The starting design is an antibody Fv set against a DUF3859 domain-containing protein from Hyphomicrobiales, possibly just one domain of it.

Target: MRVRRIARTGAALALITMAGPAVAGPRAEIVDFGVVAGRLVDSPPDAGQRALEPVRAMQKLRYIERSDRIEARLCRNFGITVKLLPTPPFRMPDRVEVRVLHPELTRPDGRQSAETRFPSYVIDGLSHIGFTFEHDWEMAPGAWTMIVSLRGDEIARKDFTVTLAPPGAPNSDCGVG

Starting design: VH: QVQLQESGPGLVKPSETLSLTCTVSGFSSSSDLDHWVRQAPGKGLEWLGVIEGTGSPAYNTPFTSRLTISVDTSKNQFSLKLSSVTAADTAVYYCARSSNSAFDHWGQGTLVTVSS VL: EIVLTQSPDFQSVTPKEKVTITCRASQSRDGPFHWYQQKPDQSPKLLIKHASKLESGIPSRFSGSGSGTDFTLTINSLEAEDAATYYCQQAFISYSTFGQGTKLEIK

The two are predicted to dock like this:
């Protein structure tokens, strides 16, 4: 028997039917979320960034706690990984637009924002969207929402609750090299 | 307009628990946090701790073993419990609200005397 | 732990004089600095936020400056009603500390 356990019955049919109906515009699926570990690296400036501090990228990331309730610890990263689904006739993009909505943050110099915007790369259909608490003034408790958009249309959204935690090491650069 | 008012007993015996409530009226913003501060007679301001709206607190280090701050959102109240009090805990106790870290609203203060 | 040290502890001053109060942090942190006025038997009142921003309703004779570890409150042309104790504060989201206070008295 050449074909072994290839069940074109329920499993194969379920896989085909779980491709789902076609929808207008691109689709995305949140495939992981929560507390993330990895290495922060400097990121090139991008004209689409609107942030109180330089945006950083993370290498070798992995999820260490799957939760939508995040303690605000210095150097903690949290976020989502989205998988972009092929939706003909749309081509797979190489970037998505990110908005992180948060409580109003105030720098020591008084500049304020309730929102952080940046592009995120799509690699093999996946994009990681995260935020790292790099300064005490970023560690605001309350509602944090990560919104992913493509060509102006929202394609994914994740709500988090950020809570107070004991103070971490002051003025850490979080190991950025 | 935000207003804060402390309430609770003004006299507490040594070794017992000091318990205060702050009632808050007016609007909240996403950057608002609620604090307890005390001032011993003739002394300066001492920050005790903070609480955010979902009930997570943070405490000043000397008080972590004795202090509990909690919130009751249904009553627009937050509270302080300080266990095992001594005469050194005699102070005016203030509740305060911060907006963007600045304490822009304060209660009138309530004197708590620890005496046998 | 950050300790804020104010100078002077006490000053007796003549009306219309310029008064300078300093606040020094024991280490450099990026938490905002604020200044408060407290009159006898009253709650503290916010004067200056984020080092230099005057709070609404506070007279323009009050000003603040500084960065890093050294901060200054200035009262230009002191008035009799400015007799009070003044506190600096460094405020982090999950922690705050106050200076020991500076008492101003009118001669």
């Amino acid at each position: 028997m050449r074909v072994r356990r290839i069940a074109r019955t329920g499993a194969a049919l379920a896989l085909i039917t779980m491709a789902g109906p076609a929808v207008a515009g691109p689709r995305a699926e949140i495939v992981d979320f929560g507390v993330v570990a990895g290495r922060l690296v400097d990121s090139p400036p991008d004209a689409g960034q609107r942030a109180l501090e330089p945006v950083r990228a993370m290498q070798k990331l992995r999820y260490i706690e799957r939760s939508d309730r995040i303690e605000a610890r210095l150097c903690r990263n949290f976020g989502i990984t989205v998988k972009l689904l092929p939706t003909p006739p749309f081509r797979m993009p190489d970037r998505v637009e990110v908005r992180v909505l948060h409580p109003e943050l105030t720098r020591p110099d008084g500049r304020q924002s309730a929102e952080t915007r940046f592009p995120s790369y799509v690699i093999d259909g996946l994009s990681h969207i995260g935020f790292t608490f790099e300064h005490d003034w970023e560690m605001a408790p309350g509602a944090w929402t990560m919104i992913v958009s493509l060509r102006g249309d929202e394609i994914a959204r994740k709500d988090f609750t950020v809570t107070l935690a004991p103070p971490g090491a002051p003025n850490s650069d979080c190991g950025v090299g | 307009q935000v207003q804060l008012q402390e309430s609770g007993p003004g006299l507490v015996k040594p070794s017992e628990t000091l318990s205060l409530t702050c009632t808050v009226s007016g609007f909240s913003s996403s950057s608002d946090l609620d604090h307890w501060v005390r001032q011993a007679p003739g002394k300066g301001l001492e920050w005790l701790g903070v609480i955010e709206g979902t009930g997570s607190p943070a405490y000043n280090t000397p008080f972590t073993s004795r202090l509990t701050i909690s919130v009751d959102t249904s009553k627009n109240q937050f509270s302080l419990k300080l266990s095992s009090v001594t005469a050194a805990d005699t102070a005016v106790y203030y509740c305060a609200r911060s907006s963007n870290s600045a304490f822009d609203h304060w209660g009138q203060g309530t004197l708590v005397t620890v005496s046998s | 732990e950050i300790v804020l040290t104010q100078s002077p502890d006490f000053q007796s001053v003549t009306p219309k004089e310029k008064v300078t109060i300093t606040c020094r942090a024991s280490q450099s942190r990026d938490g905002p600095f604020h200044w408060y006025q407290q009159k006898p038997d009253q709650s503290p009142k916010l004067l200056i936020k984020h080092a230099s921003k005057l709070e609404s309703g506070i007279p323009s004779r009050f000003s603040g400056s500084g960065s890093g570890t050294d901060f200054t409150l200035t009262i230009n042309s002191l008035e009799a009603e400015d007799a009070a104790t003044y506190y600096c504060q460094q405020a982090f989201i999950s922690y705050s500390t106050f200076g020991q206070g500076t008492k101003l008295e009118i001669k």

Numbering is sequential along each chain. Heavy-chain Ser30 rests on target Pro103, Leu33 on target Pro141, and Glu52 on target Pro141 and Leu164. Heavy-chain Ser56 hydrogen-bonds to the target's Leu164 backbone, and heavy-chain Asn100 to target Glu104 and Thr106. Light-chain CDR-L1 and CDR-L3 cover the target from His135 to Ala140, while light-chain His50 meets target Thr106. Every structure and outcome here is a computed view of the interface, not a measurement.

## Heavy-chain 30 and 56

With heavy-chain Ser30→Thr/Ser56→Phe, predicted binding is greatly diminished. Ser30 had rested on target Pro103, and Ser56 had met target Thr163 and the Leu164 backbone. The variant cannot be placed reliably, so its contacts are unknown. Phenylalanine removes a hydroxyl and may crowd the site, but neither change is tested alone. Both are dropped.

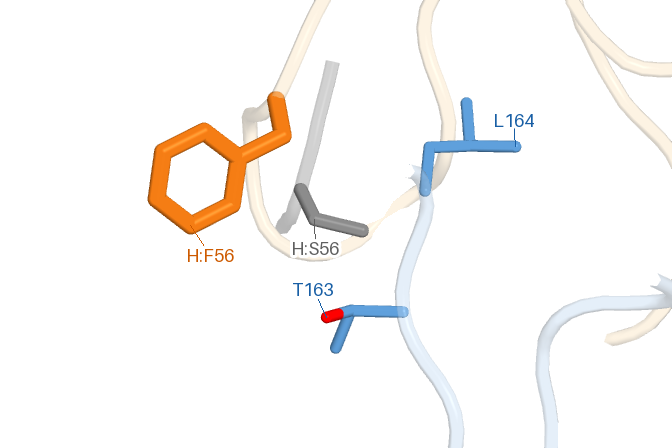
Heavy-chain Ser56→Phe beside target Thr163 and Leu164, with the old side chain gray, the new one orange and target residues blue. Only one of the repeated predictions is pictured each time, with dashes for its possible hydrogen bonds; the text goes by what most predictions agree on, which may be fewer bonds.

## Light-chain 32 and 92

All told, the light-chain Pro32→Ser/Phe92→Leu variant is predicted to bind more strongly. Pro32 only grazed target Pro108, and serine lightly brushes target Thr106 and Arg107 as well. Leucine lies against target Asp136, as phenylalanine did. A more flexible CDR-L1 or a smaller side chain at 92 could help, though their effects cannot be separated. Both changes carry forward.

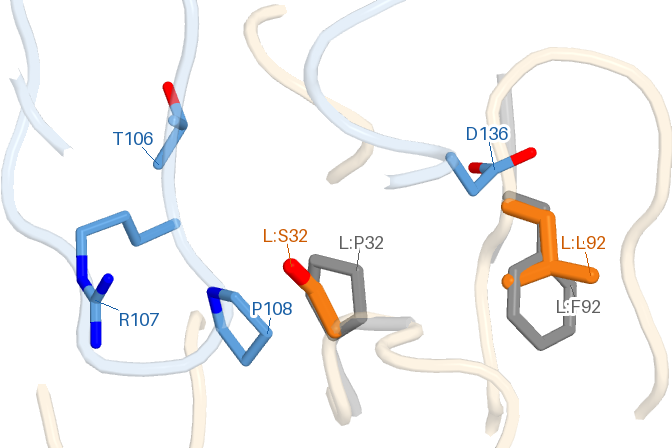
Light-chain Pro32→Ser/Phe92→Leu with target Thr106, Arg107, Pro108 and Asp136.

## Heavy-chain 54 and light-chain 94

The computed binding call for heavy-chain Thr54→Asn/light-chain Ser94→Lys is a loss. Thr54 hydrogen-bonded to target Arg69, whereas asparagine merely skims target Thr163. Lysine reaches further than serine, lying on target Leu164 and bonding to the Ala165 backbone.

Nearby, heavy-chain Glu52 leaves target Pro141 and takes over heavy-chain Ser56's bond to the target's Leu164 backbone. The disturbance to CDR-H2 may outweigh what lysine adds. Neither change is kept.

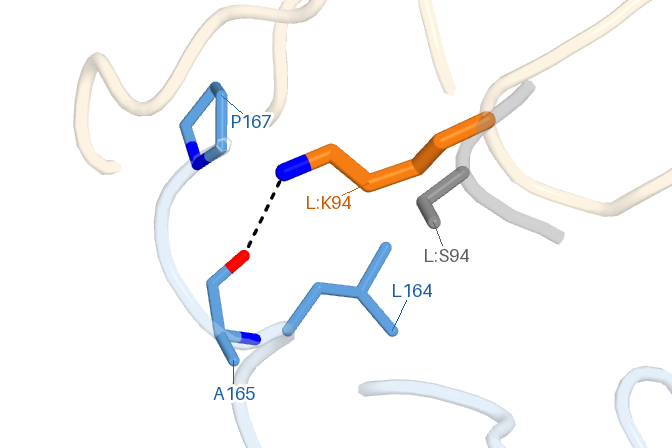
Light-chain Ser94→Lys with target Leu164, Ala165 and Pro167.

## Light-chain 31

With light-chain Gly31→Ala, predicted binding is enhanced. Both residues make only glancing contact with target Pro108, although heavy-chain Asn100 now settles against target Thr106. Alanine restricts the backbone more than glycine, so it may steady the loop; its own contacts do not explain the gain. The change joins the best design so far.

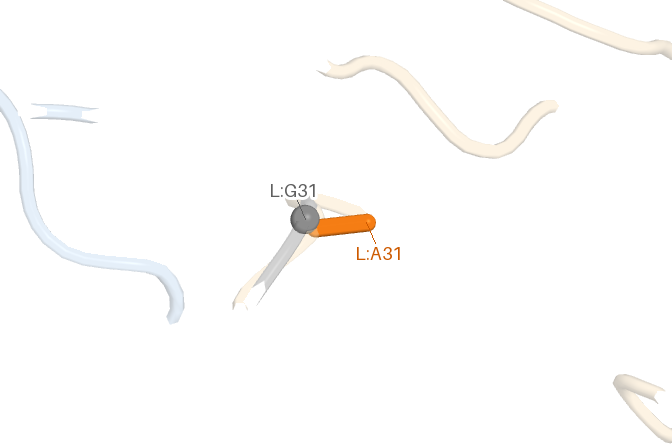
Light-chain Gly31→Ala, with no target residue near enough to be drawn.

## Heavy-chain 50 and 52

Overall, the heavy-chain Val50→Tyr/Glu52→Ile variant is predicted to bind far more weakly. Tyrosine presses on target Leu164, which valine scarcely reached, while isoleucine keeps target Pro141 but loses Leu164.

The binder shifts. It picks up contacts, including heavy-chain Ala58 on target Pro167, but heavy-chain Ser30 and Leu33 come off target Pro103 and Pro141. The large ring plausibly pushes CDR-H1 away from these prolines, though isoleucine may contribute. The pair is discarded.

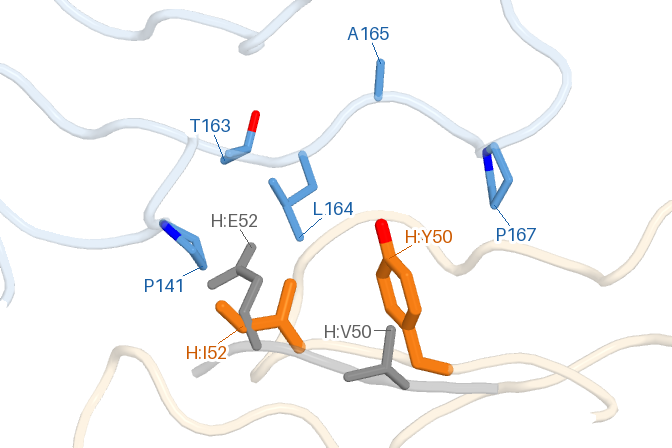
Heavy-chain Val50→Tyr/Glu52→Ile with target Pro141, Thr163, Leu164, Ala165 and Pro167.

## Heavy-chain 52

For heavy-chain Glu52→Leu, the binding prediction is essentially unchanged. Glutamate spanned target Pro141 and Leu164; leucine holds only Leu164, and the pose moves. Heavy-chain Leu33 slides from target Pro141 to Leu164, heavy-chain Ser30 trades target Pro103 for a bond to the Pro141 backbone, and heavy-chain Asn100 loses its bond to target Glu104. Gains and losses appear to balance, and Glu52 stays.

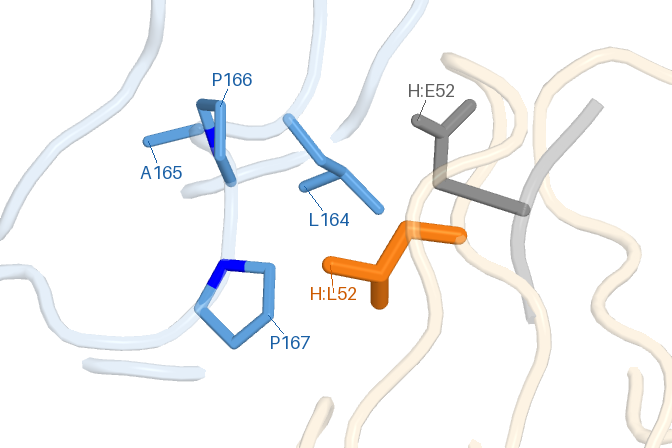
Heavy-chain Glu52→Leu, with the old binder laid onto the new pose, beside target Leu164 through Pro167.

## Heavy-chain 52 and light-chain 32

With heavy-chain Glu52→Tyr/light-chain Ser32→Lys, predicted binding falls sharply. Glutamate had lain on target Pro141 and Leu164, and serine had brushed target Thr106 through Pro108. No dependable pose emerges for the variant. Both replacements are larger, so crowding is possible, but the cause is unresolved. Neither is retained.

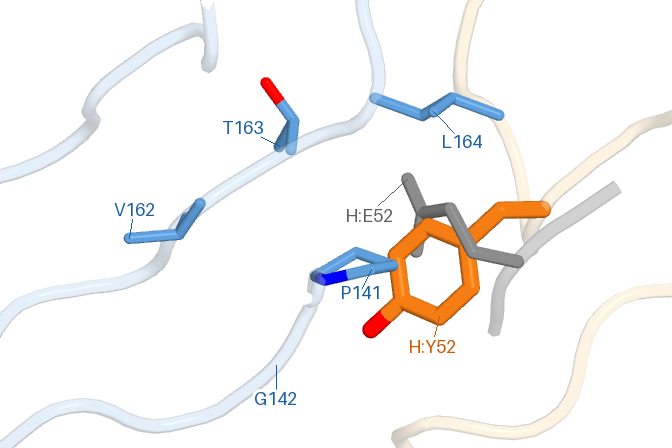
Heavy-chain Glu52→Tyr with target Pro141, Gly142, Val162, Thr163 and Leu164.

## Heavy-chain 52 and 56

All told, the heavy-chain Glu52→Asp/Ser56→Ile variant is expected to bind more strongly. Aspartate keeps glutamate's contacts with target Pro141 and Leu164 and adds a hydrogen bond to the Leu164 backbone. Ser56 by now rests on that same leucine, and isoleucine offers it a larger nonpolar surface.

Heavy-chain Thr54 also gains contact with target Thr163, and light-chain Ile93 with target Pro141. A short hydrogen-bond acceptor beside a hydrophobic side chain seems to suit both the backbone and side chain of target Leu164. The credit belongs to the pair, and both carry forward.

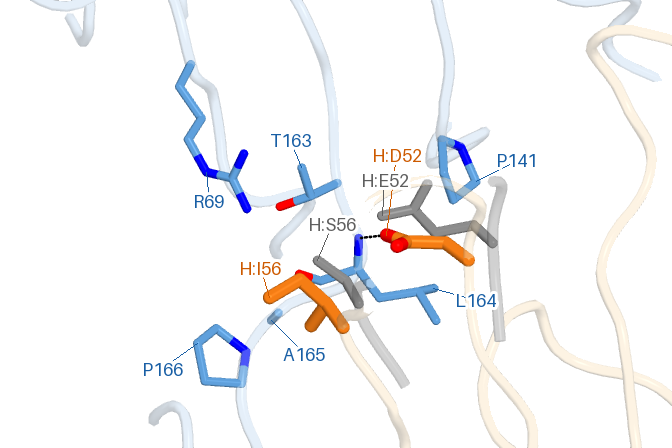
Heavy-chain Glu52→Asp/Ser56→Ile with target Arg69, Pro141 and Thr163 through Pro166.

## Light-chain 50

The computed binding call for light-chain His50→Asn is about even. Histidine lay against target Thr106 and Gly110. Asparagine keeps Gly110 and exchanges the Thr106 contact for a hydrogen bond to the target's Arg107 backbone, apparently a fair trade. His50 remains.

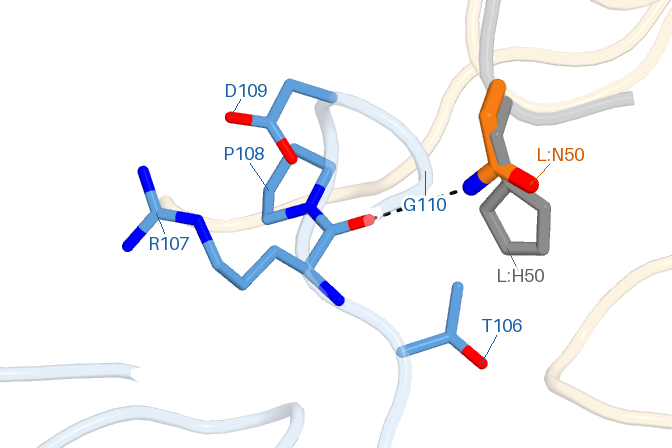
Light-chain His50→Asn with target Thr106 through Gly110.

## Heavy-chain 59 and light-chain 31

With heavy-chain Tyr59→Phe/light-chain Ala31→Val, predicted binding is roughly preserved. Phenylalanine meets target Pro167, where tyrosine had no lasting contact, and valine grazes target Pro108 as alanine did. Light-chain Asp30 gains a bond to the target's Asp136 backbone, and light-chain Ile93 swaps target Pro141 for Trp137 and Ala140. The rearrangement brings no clear benefit and is not adopted.

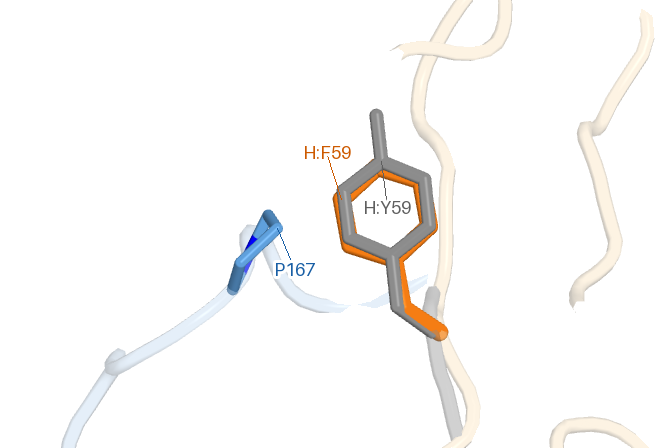
Heavy-chain Tyr59→Phe with target Pro167.

## Light-chain 32

On balance, the light-chain Ser32→Arg variant is predicted to bind much the same. Where serine made only faint contact, arginine bonds to the target's Thr106 backbone and lies along target Arg107, Pro108 and Trp137. However, heavy-chain Asp52, heavy-chain Asn100 and light-chain His50 lose their packing against target Pro141, Thr106 and Gly110, respectively. Those losses may cancel the local gain. Ser32 stays.

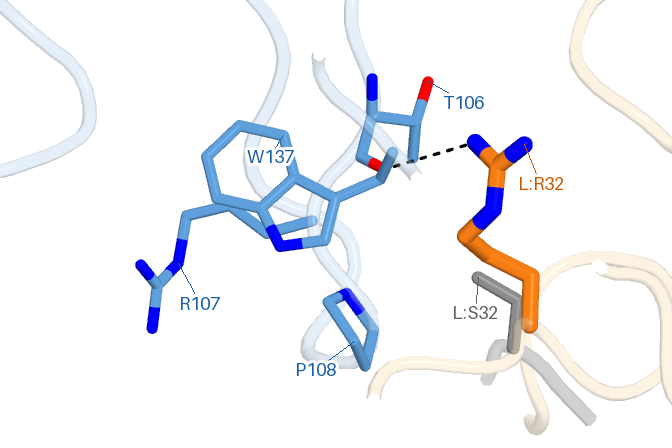
Light-chain Ser32→Arg with target Thr106, Arg107, Pro108 and Trp137.

## Heavy-chain 33 and 59

The binding prediction for heavy-chain Leu33→Asp/Tyr59→Lys is a large loss. Leu33 covered target Pro141, while Tyr59 had no stable partner, and the variant yields no trustworthy pose. Putting a carboxylate against a nonpolar proline ring, which heavy-chain Asp52 also touches, is a plausible cause, though the lysine cannot be ruled out. Both are rejected.

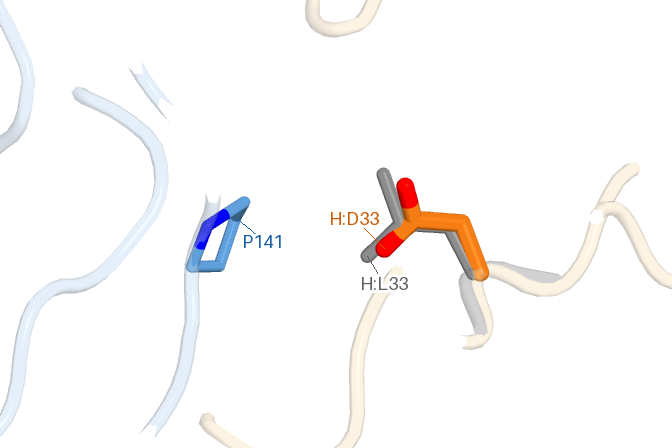
Heavy-chain Leu33→Asp, with the variant laid onto the earlier design's pose, beside target Pro141.

## Heavy-chain 59

With heavy-chain Tyr59→Phe alone, modelled binding is about the same. Neither ring engages the target consistently, so the earlier contact with target Pro167 does not recur. The hydroxyl appears unimportant to the interface, and Tyr59 is left in place.

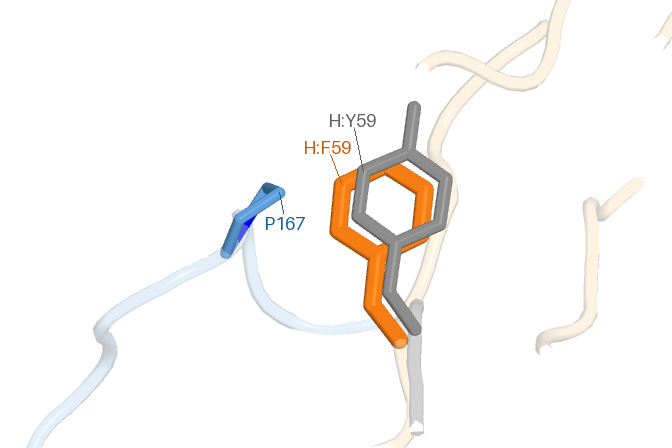
Heavy-chain Tyr59→Phe shown with target Pro167.

## Light-chain 53

Overall, the light-chain Lys53→Thr variant is expected to bind about equally well. Lysine touched target Gly110, and the shorter threonine has no persistent contact, suggesting that this interaction contributes little. The change is not kept.

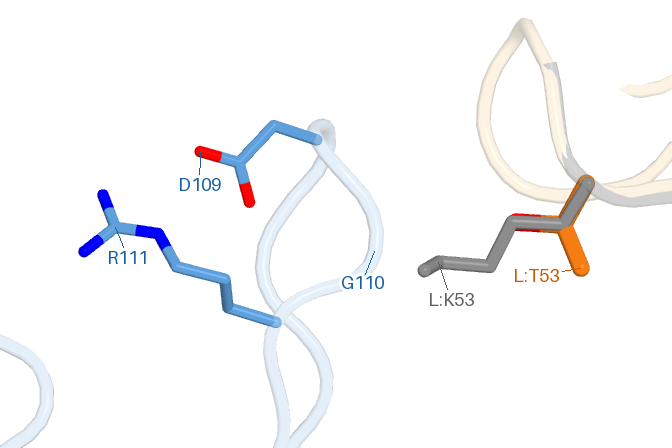
Light-chain Lys53→Thr with target Asp109, Gly110 and Arg111.

## Light-chain 92

The computed binding call for light-chain Leu92→Lys is no real change. Like leucine, lysine rests on target Asp136, with no salt bridge seen despite the opposite charges. Light-chain Asp30 gains packing and a backbone hydrogen bond there, without evident benefit. Leu92 remains.

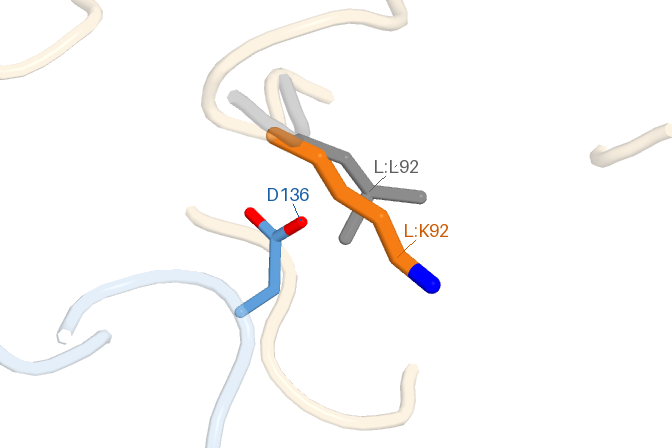
Light-chain Leu92→Lys with target Asp136.

## The resulting design

The best design overall combines heavy-chain Glu52→Asp/Ser56→Ile with light-chain Gly31→Ala/Pro32→Ser/Phe92→Leu. It is predicted to bind far better than the start, with a confidently modelled interface.

Final design: VH: QVQLQESGPGLVKPSETLSLTCTVSGFSSSSDLDHWVRQAPGKGLEWLGVIDGTGIPAYNTPFTSRLTISVDTSKNQFSLKLSSVTAADTAVYYCARSSNSAFDHWGQGTLVTVSS VL: EIVLTQSPDFQSVTPKEKVTITCRASQSRDASFHWYQQKPDQSPKLLIKHASKLESGIPSRFSGSGSGTDFTLTINSLEAEDAATYYCQQALISYSTFGQGTKLEIK

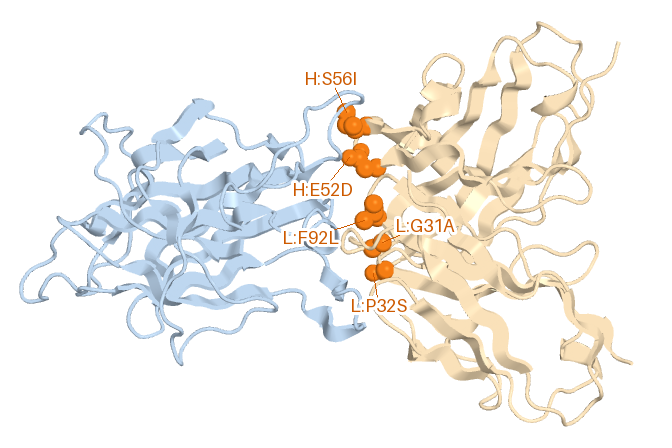
The whole final complex, with the target pale blue, the binder pale orange and side chains that differ from the start as orange spheres.

## What this target wants

The predictions favor nonpolar cover over target Pro141 and Leu164, supplied by heavy-chain Leu33 and Ile56 and light-chain Ile93, with a short acceptor, heavy-chain Asp52, reaching the target's Leu164 backbone. Hydrogen bonds flank this patch, from heavy-chain Asn100 to target Glu104 and from light-chain Asp30 to target His135. Those two binder residues and light-chain Ile93 are never varied, so their roles rest on contacts alone.

Near target Pro108, the predictions favor light-chain alanine over glycine at 31, with serine at 32 accompanied by leucine at 92. They are largely indifferent to heavy-chain Phe59 and light-chain Asn50, Thr53 or Lys92.

They disfavor the combinations that put aromatic rings at heavy-chain 50, 52 or 56, a charge at heavy-chain 33, or heavy-chain Asn54 with light-chain Lys94, although each warning comes from paired changes. Added contacts seem to offer little when they displace existing ones around target Pro141.